# Designing a minibinder for a bacterial MoaD/ThiS family protein

Target: MCWKRSGSSRDKLANAEKQPLIHRINVPSTMRHLSGGEEWVEVEGNSVRQVIRNLDQLYPGFLDKLMKDGRMAPGVAVAVDGVVTNGLLLPLEKPCELFFIPAIGGG

Starting binder: SLEEFKKIAEELLEKAKEDPQLYQLVQKFLNYIEEKIKKIENGGGEEEEKIEEIIASVLEDLIEEVEKLEKKKQ

Backbone model:
């Protein structure tokens, strides 16, 4: 247990995010009421999951719309810099543009 | 260190076997770590600190998901 002398575990995690990656999030029109009408929102995160959680902290309601059981909600996809991905927990190494896309029924 | 994160990810992979989607995500993440280790051994320097911070942050999220899976079993 010797390594914890640098402070609390939360302090270590905060230091890990001292230079956060800030991403641009396109809010689909069906969810734009959650962001107060804003089409683009800037949110930090090292993964899509973190981005969604941080977006929900700024604008409560996005987490329930975008995720279920730690995965993308049914009928919602995400595109990172134009590439659709299933990897909510994959790292984001640079500032990205994220689009949340209603995939089924919303067309 | 990346080697320590790799060991942790390998342990998570074993625990994630019952959830195919999580298993695939952990496997992809482990492959990502291995690629970064190889790249750093071939001469990467300044990127190592940033990559380690990102991997540590995402690894913490993976640990949470695996712990949720283990709680559901009980």
């Amino acid at each position: 247990m010797c390594w914890k002398r640098s402070g609390s575990s939360r302090d270590k995690l905060a230091n890990a995010e001292k230079q956060p990656l800030i991403h641009r999030i396109n809010v689909p029109s069906t969810m734009r009421h959650l962001s107060g009408g804003e089409e683009w929102v800037e949110v930090e995160g090292n993964s899509v999951r973190q981005v969604i959680r941080n977006l929900d902290q700024l604008y409560p309601g996005f987490l329930d719309k975008l995720m279920k059981d730690g995965r993308m909600a049914p009928g919602v996809a995400v595109a990172v810099d134009g590439v659709v991905t299933n990897g909510l927990l994959l790292p984001l190494e640079k500032p990205c543009e994220l689009f949340f896309i209603p995939a089924i029924g919303g067309g | 260190s990346l080697e320590e994160f790799k060991k942790i990810a390998e342990e998570l992979l074993e625990k994630a076997k019952e959830d195919p989607q999580l298993y695939q995500l952990v496997q992809k993440f482990l492959n990502y770590i291995e690629e970064k280790i190889k790249k750093i051994e071939n001469g990467g320097g300044e990127e190592e600190e940033k990559i380690e911070e990102i991997i540590a942050s995402v690894l913490e999220d993976l640990i949470e998901e695996v712990e949720k899976l283990e709680k559901k079993k009980q």

None of these binders has been made or tested, so every structure and binding effect is a prediction.

## The helices facing the target's G87–E93 loop

How does the starting binder respond to Y32->N/E60->A?

Result: Binding is predicted to weaken sharply, and the variant cannot be placed reliably. In the starting design, Y32 on helix 2 rests against the target's P91 and E93 and hydrogen-bonds to E93, while E60 has no lasting contact. Losing the ring is the likelier cause.

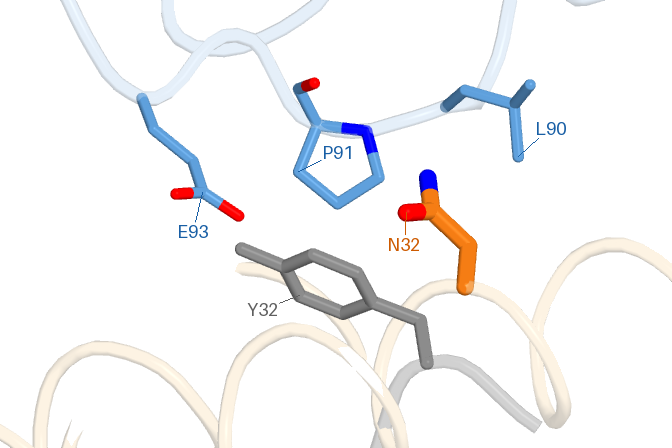
Y32->N overlaid on the earlier pose near target L90, P91 and E93, with the old side chain gray, the new one orange and target residues blue. In every panel, a dashed line is a polar contact in that particular model; the text goes by what most predictions agree on, which may be fewer bonds.

What does I54->L/V58->A do on helix 3?

Result: The pair is predicted to weaken binding, leaving the pose uncertain. Both original residues press against the target's N46 and P91. Leucine branches differently from isoleucine and alanine is smaller than valine, so either could spoil the fit.

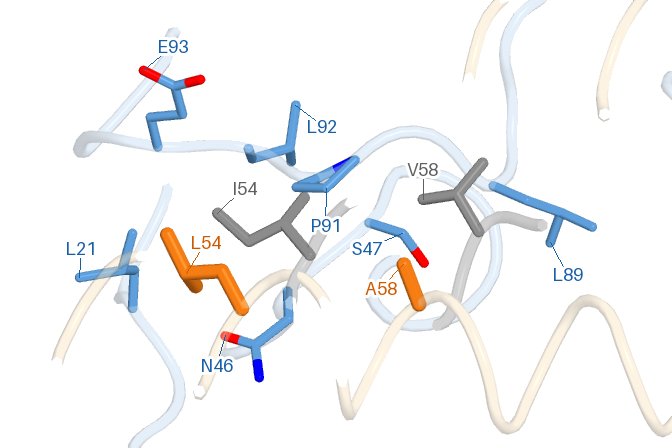
I54->L/V58->A beside target N46, P91 and E93.

What follows from Q21->F/L25->N on helix 2?

Result: This variant is predicted to strengthen binding greatly and becomes the running best. F21 gives up glutamine's hydrogen bond to the target's R71 but lies against R71, N86 and L88. Where leucine leaned on target G87, N25 hydrogen-bonds to the backbone of L88 and L89. An amide plausibly suits this loop because exposed backbone needs polar partners, though the ring may contribute too.

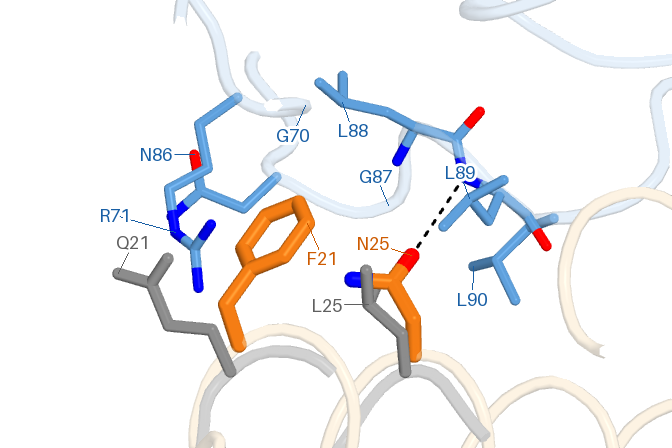
Q21->F/L25->N beside target R71, N86, L88 and L89.

## Along the target's R49, Q50 and R71

How does the running best take K50->V/D61->F on helix 3?

Result: Predicted binding weakens greatly, with no dependable pose. K50 only grazed the target, but D61 formed a salt bridge with its R49 and a hydrogen bond with its Q50. Phenylalanine can make neither, which may explain the loss.

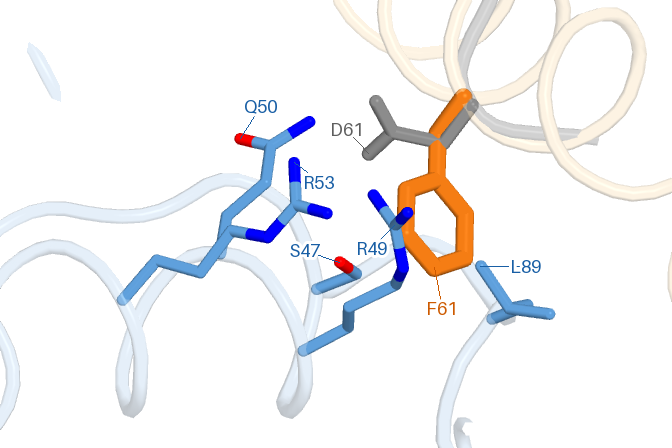
D61->F overlaid on the earlier pose near target R49 and Q50.

What about F21->M/S57->K, one replacement in each binding helix?

Result: These are predicted to weaken binding severely, and the placement is unreliable. Methionine removes the flat ring from the target's R71 and L88. The small S57 hydrogen-bonded to target N46 and Q50, where a long lysine may not fit.

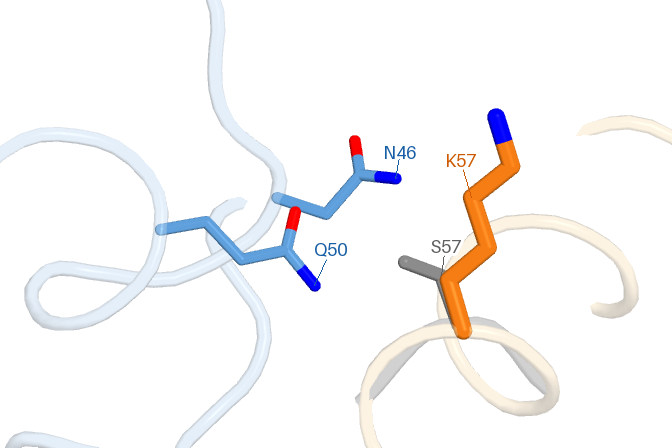
S57->K overlaid on the earlier pose near target N46 and Q50.

Where does Y32->V/I54->T/E64->Q lead?

Result: Binding is predicted to weaken. V32 still touches the target's P91 but no longer reaches E93, and T54 keeps isoleucine's partners with less nonpolar surface. Neutral Q64 loses the salt bridge to target R49, and the binder's D61 loses its own.

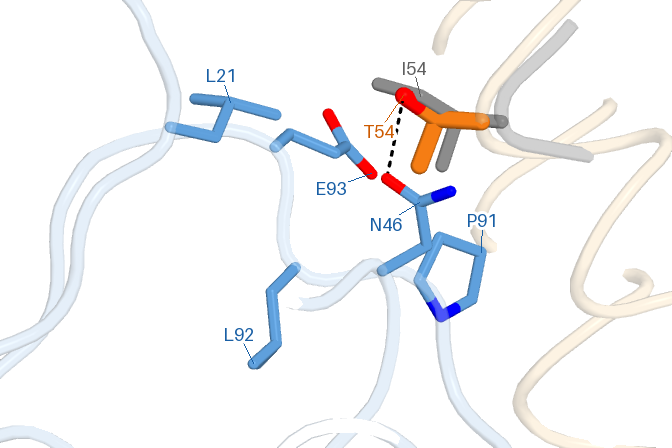
I54->T beside target N46 and P91.

What is the effect of N25->K/K36->A/E64->G?

Result: The model predicts far weaker binding and settles on no trustworthy pose. The replacements remove the amide that bonded to the target's backbone, along with salt bridges from K36 to target E93 and from E64 to target R49. Glycine may also loosen helix 3.

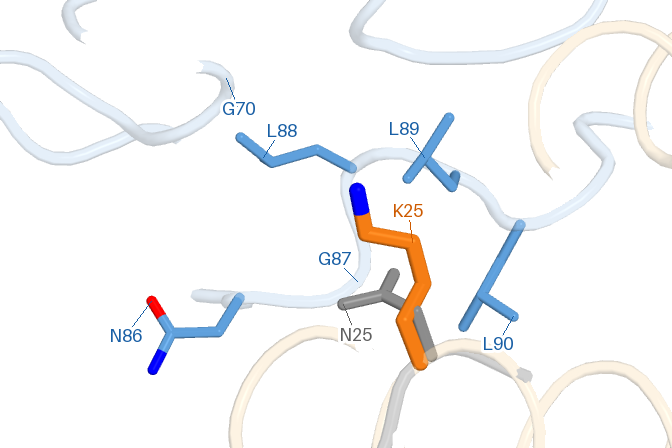
N25->K overlaid on the earlier pose near target L88 and L89.

## Around the target's L89, L90 and P91

How does helix 2 respond to K28->M/Y32->F?

Result: The pair is predicted to strengthen binding, and both join the running best. M28 keeps lysine's contact with the target's L90 and adds G87. F32 stays against target P91 and E93 without tyrosine's hydrogen bond, so that bond appears dispensable. Less polar side chains probably suit this leucine and proline surface.

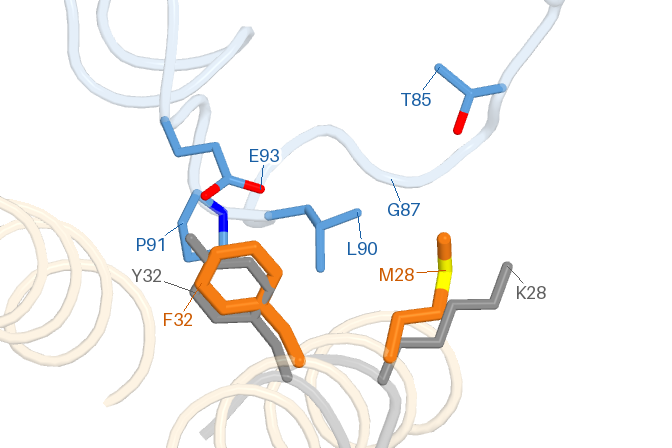
K28->M/Y32->F beside target G87, L90, P91 and E93.

What does Q27->L/I51->V change?

Result: Predicted binding is essentially unchanged, and the running best stays. Neither residue at position 27 engages the target consistently. The shorter V51 only brushes target E93, suggesting that isoleucine's contact there adds little.

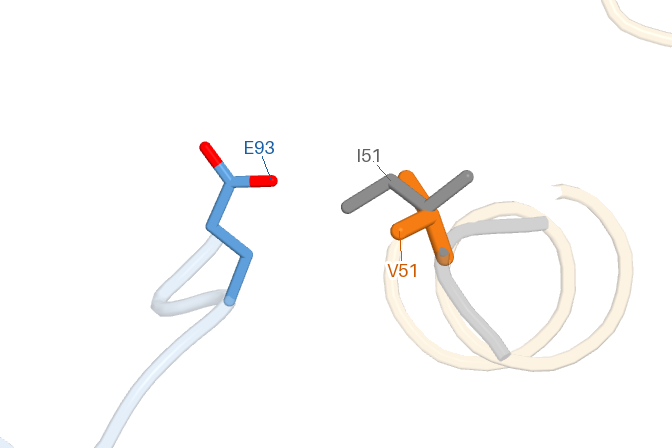
I51->V beside target E93.

How does F29->Y/V58->I/E65->Y fare?

Result: It is predicted to weaken binding greatly. Y29 slips back from the target's P91, I58 loses target L89, and the binder's M28 loses G87 and L90. Y65 trades the salt bridge with target R49 for a hydrogen bond to G70's backbone. The extra bulk may unsettle a close fit.

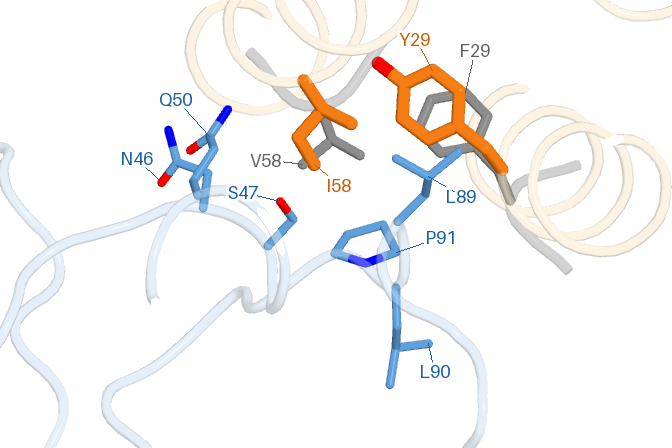
F29->Y/V58->I beside target N46, L89 and P91.

What happens with L62->M/K68->E toward the end of helix 3?

Result: Predicted binding weakens. M62 touches the target's L89 as leucine did, and E68 removes a positive charge near target R49 without gaining a partner. The contacts do not explain the decline.

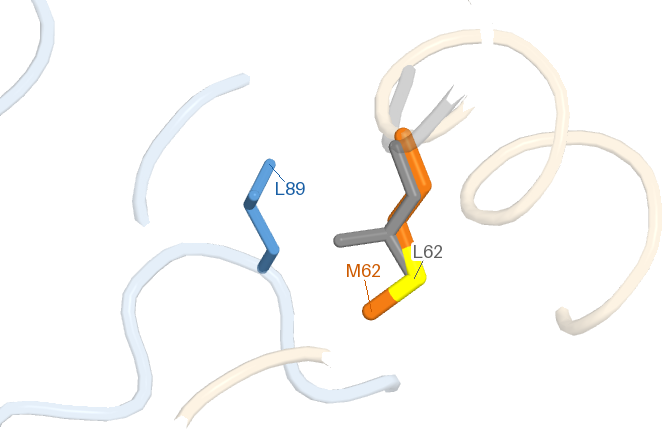
L62->M beside target L89.

What comes of F21->I/L22->Y/I54->T?

Result: This variant is predicted to weaken binding substantially. I21 keeps the target's R71 but loses L88, while T54 loses target L21. Y22 sits more firmly against target L89 than leucine did, apparently without making up for the lost nonpolar contact.

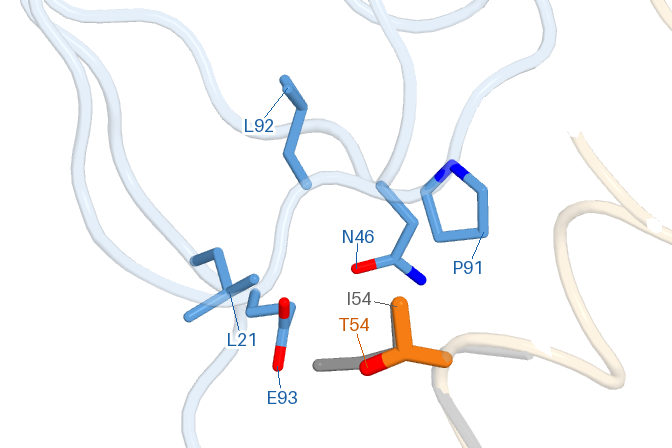
I54->T beside target L21, N46 and P91.

## The flanks and center of the binding face

How do N42->K/G45->E/E65->M, spanning helix 2, the following loop and helix 3, affect the design?

Result: Together they are predicted to strengthen binding, and all are carried forward. M65 gives up the salt bridge to the target's R49 but lies against R49, G70 and L89. K42 has no lasting contact, and E45 brings a like charge near target E93. Methionine's flexible, nonpolar chain is thus the likeliest contributor, although it is never tested alone.

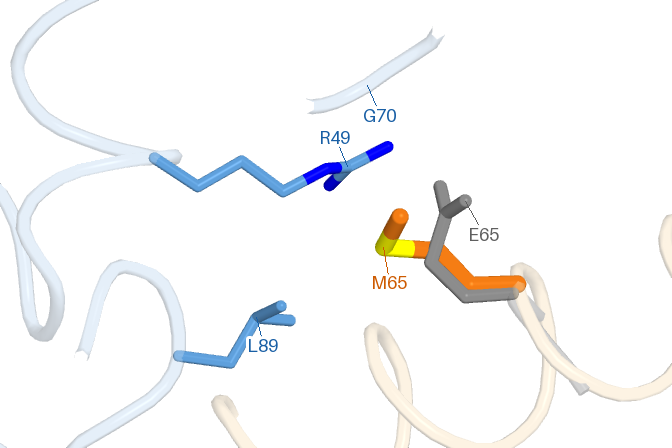
E65->M beside target R49, G70 and L89.

What does F21->K/Q24->A/V58->Q do?

Result: A large weakening of binding is predicted, with the pose in doubt. Q24 hardly met the target, but lysine replaces the ring with a positive charge beside target R71. Glutamine puts a longer, polar group where valine nestled against target L89 and P91. Either could be costly.

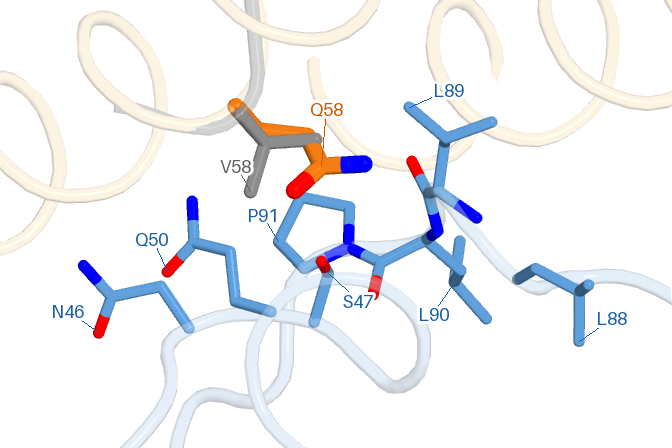
V58->Q overlaid on the earlier pose near target N46, L89 and P91.

How does the running best respond to N25->E/K36->I/E53->S?

Result: Binding is predicted to weaken. E25 still hydrogen-bonds to the backbone of target L88 and L89 but loses N86, perhaps because glutamate cannot donate a hydrogen bond as asparagine can. I36 forfeits the salt bridge to target E93, while position 53 had little contact to lose.

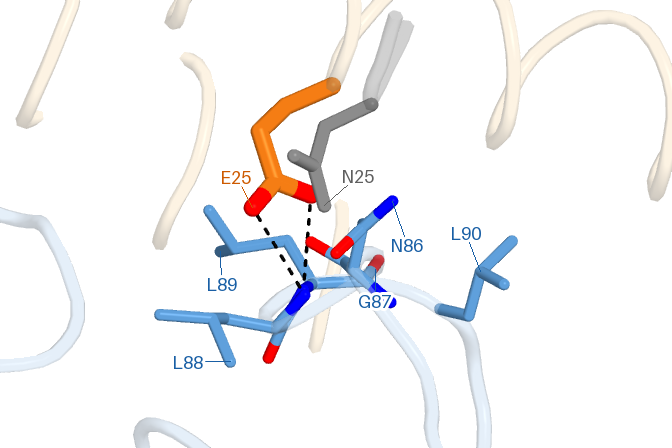
N25->E beside target N86, L88 and L89.

What follows from V58->L/D61->S on helix 3?

Result: The pair is predicted to weaken binding sharply, and no convincing pose emerges. Leucine may crowd valine's niche among the target's N46, S47, L89 and P91. Serine cannot replace aspartate's salt bridge to target R49.

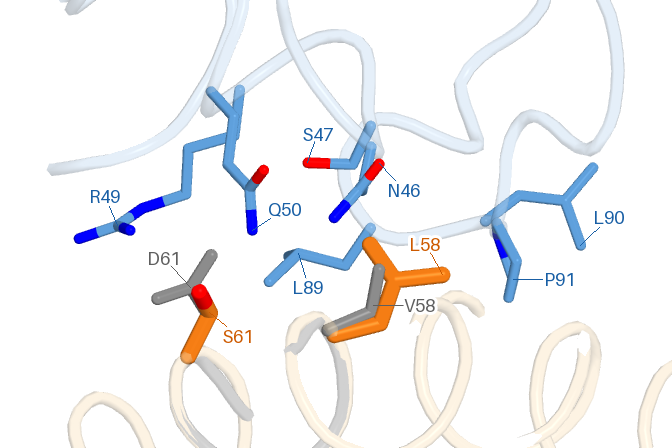
V58->L/D61->S overlaid on the earlier pose near target N46, R49, Q50, L89 and P91.

## What this target wants from a binder

The best design overall carries Q21->F/L25->N/K28->M/Y32->F/N42->K/G45->E/E65->M. It has a confidently modelled interface and is predicted to bind far more strongly than the starting binder.

Final binder: SLEEFKKIAEELLEKAKEDPFLYQNVQMFLNFIEEKIKKIEKGGEEEEEKIEEIIASVLEDLIEMVEKLEKKKQ

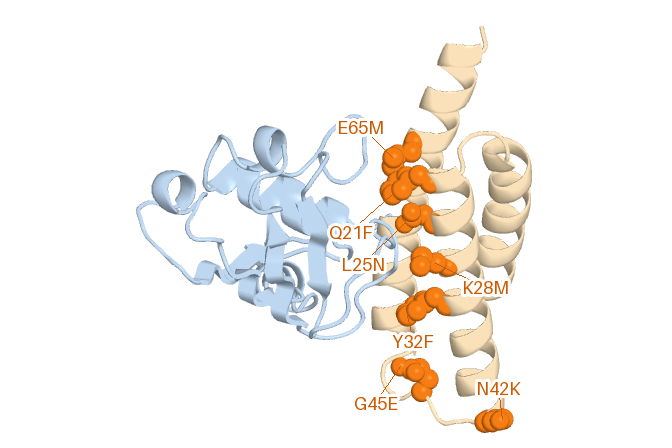
The final complex, with the target pale blue, the binder pale orange and side chains that differ from the start as orange spheres.

Replacements always came in groups, so preferences at single positions are inferences. On binder helix 2, the predictions favor an aromatic ring at 21 against the target's R71 and L88, and asparagine at 25 to pair with the loop backbone. They also favor nonpolar M28, F29 and F32 over target L90 and P91.

On helix 3, they favor I54 and V58 against target N46 and P91, and L62 and M65 against L89. Around this core, they favor keeping binder S57 for target N46 and Q50, D61 for R49 and Q50, and K36 for E93.

The predictions argue against losing the rings at 21 or 32, charging position 25, or removing the charges at 36 or 61. Position 58 appears especially selective: every variant that puts a smaller, larger or polar residue there is predicted to weaken binding.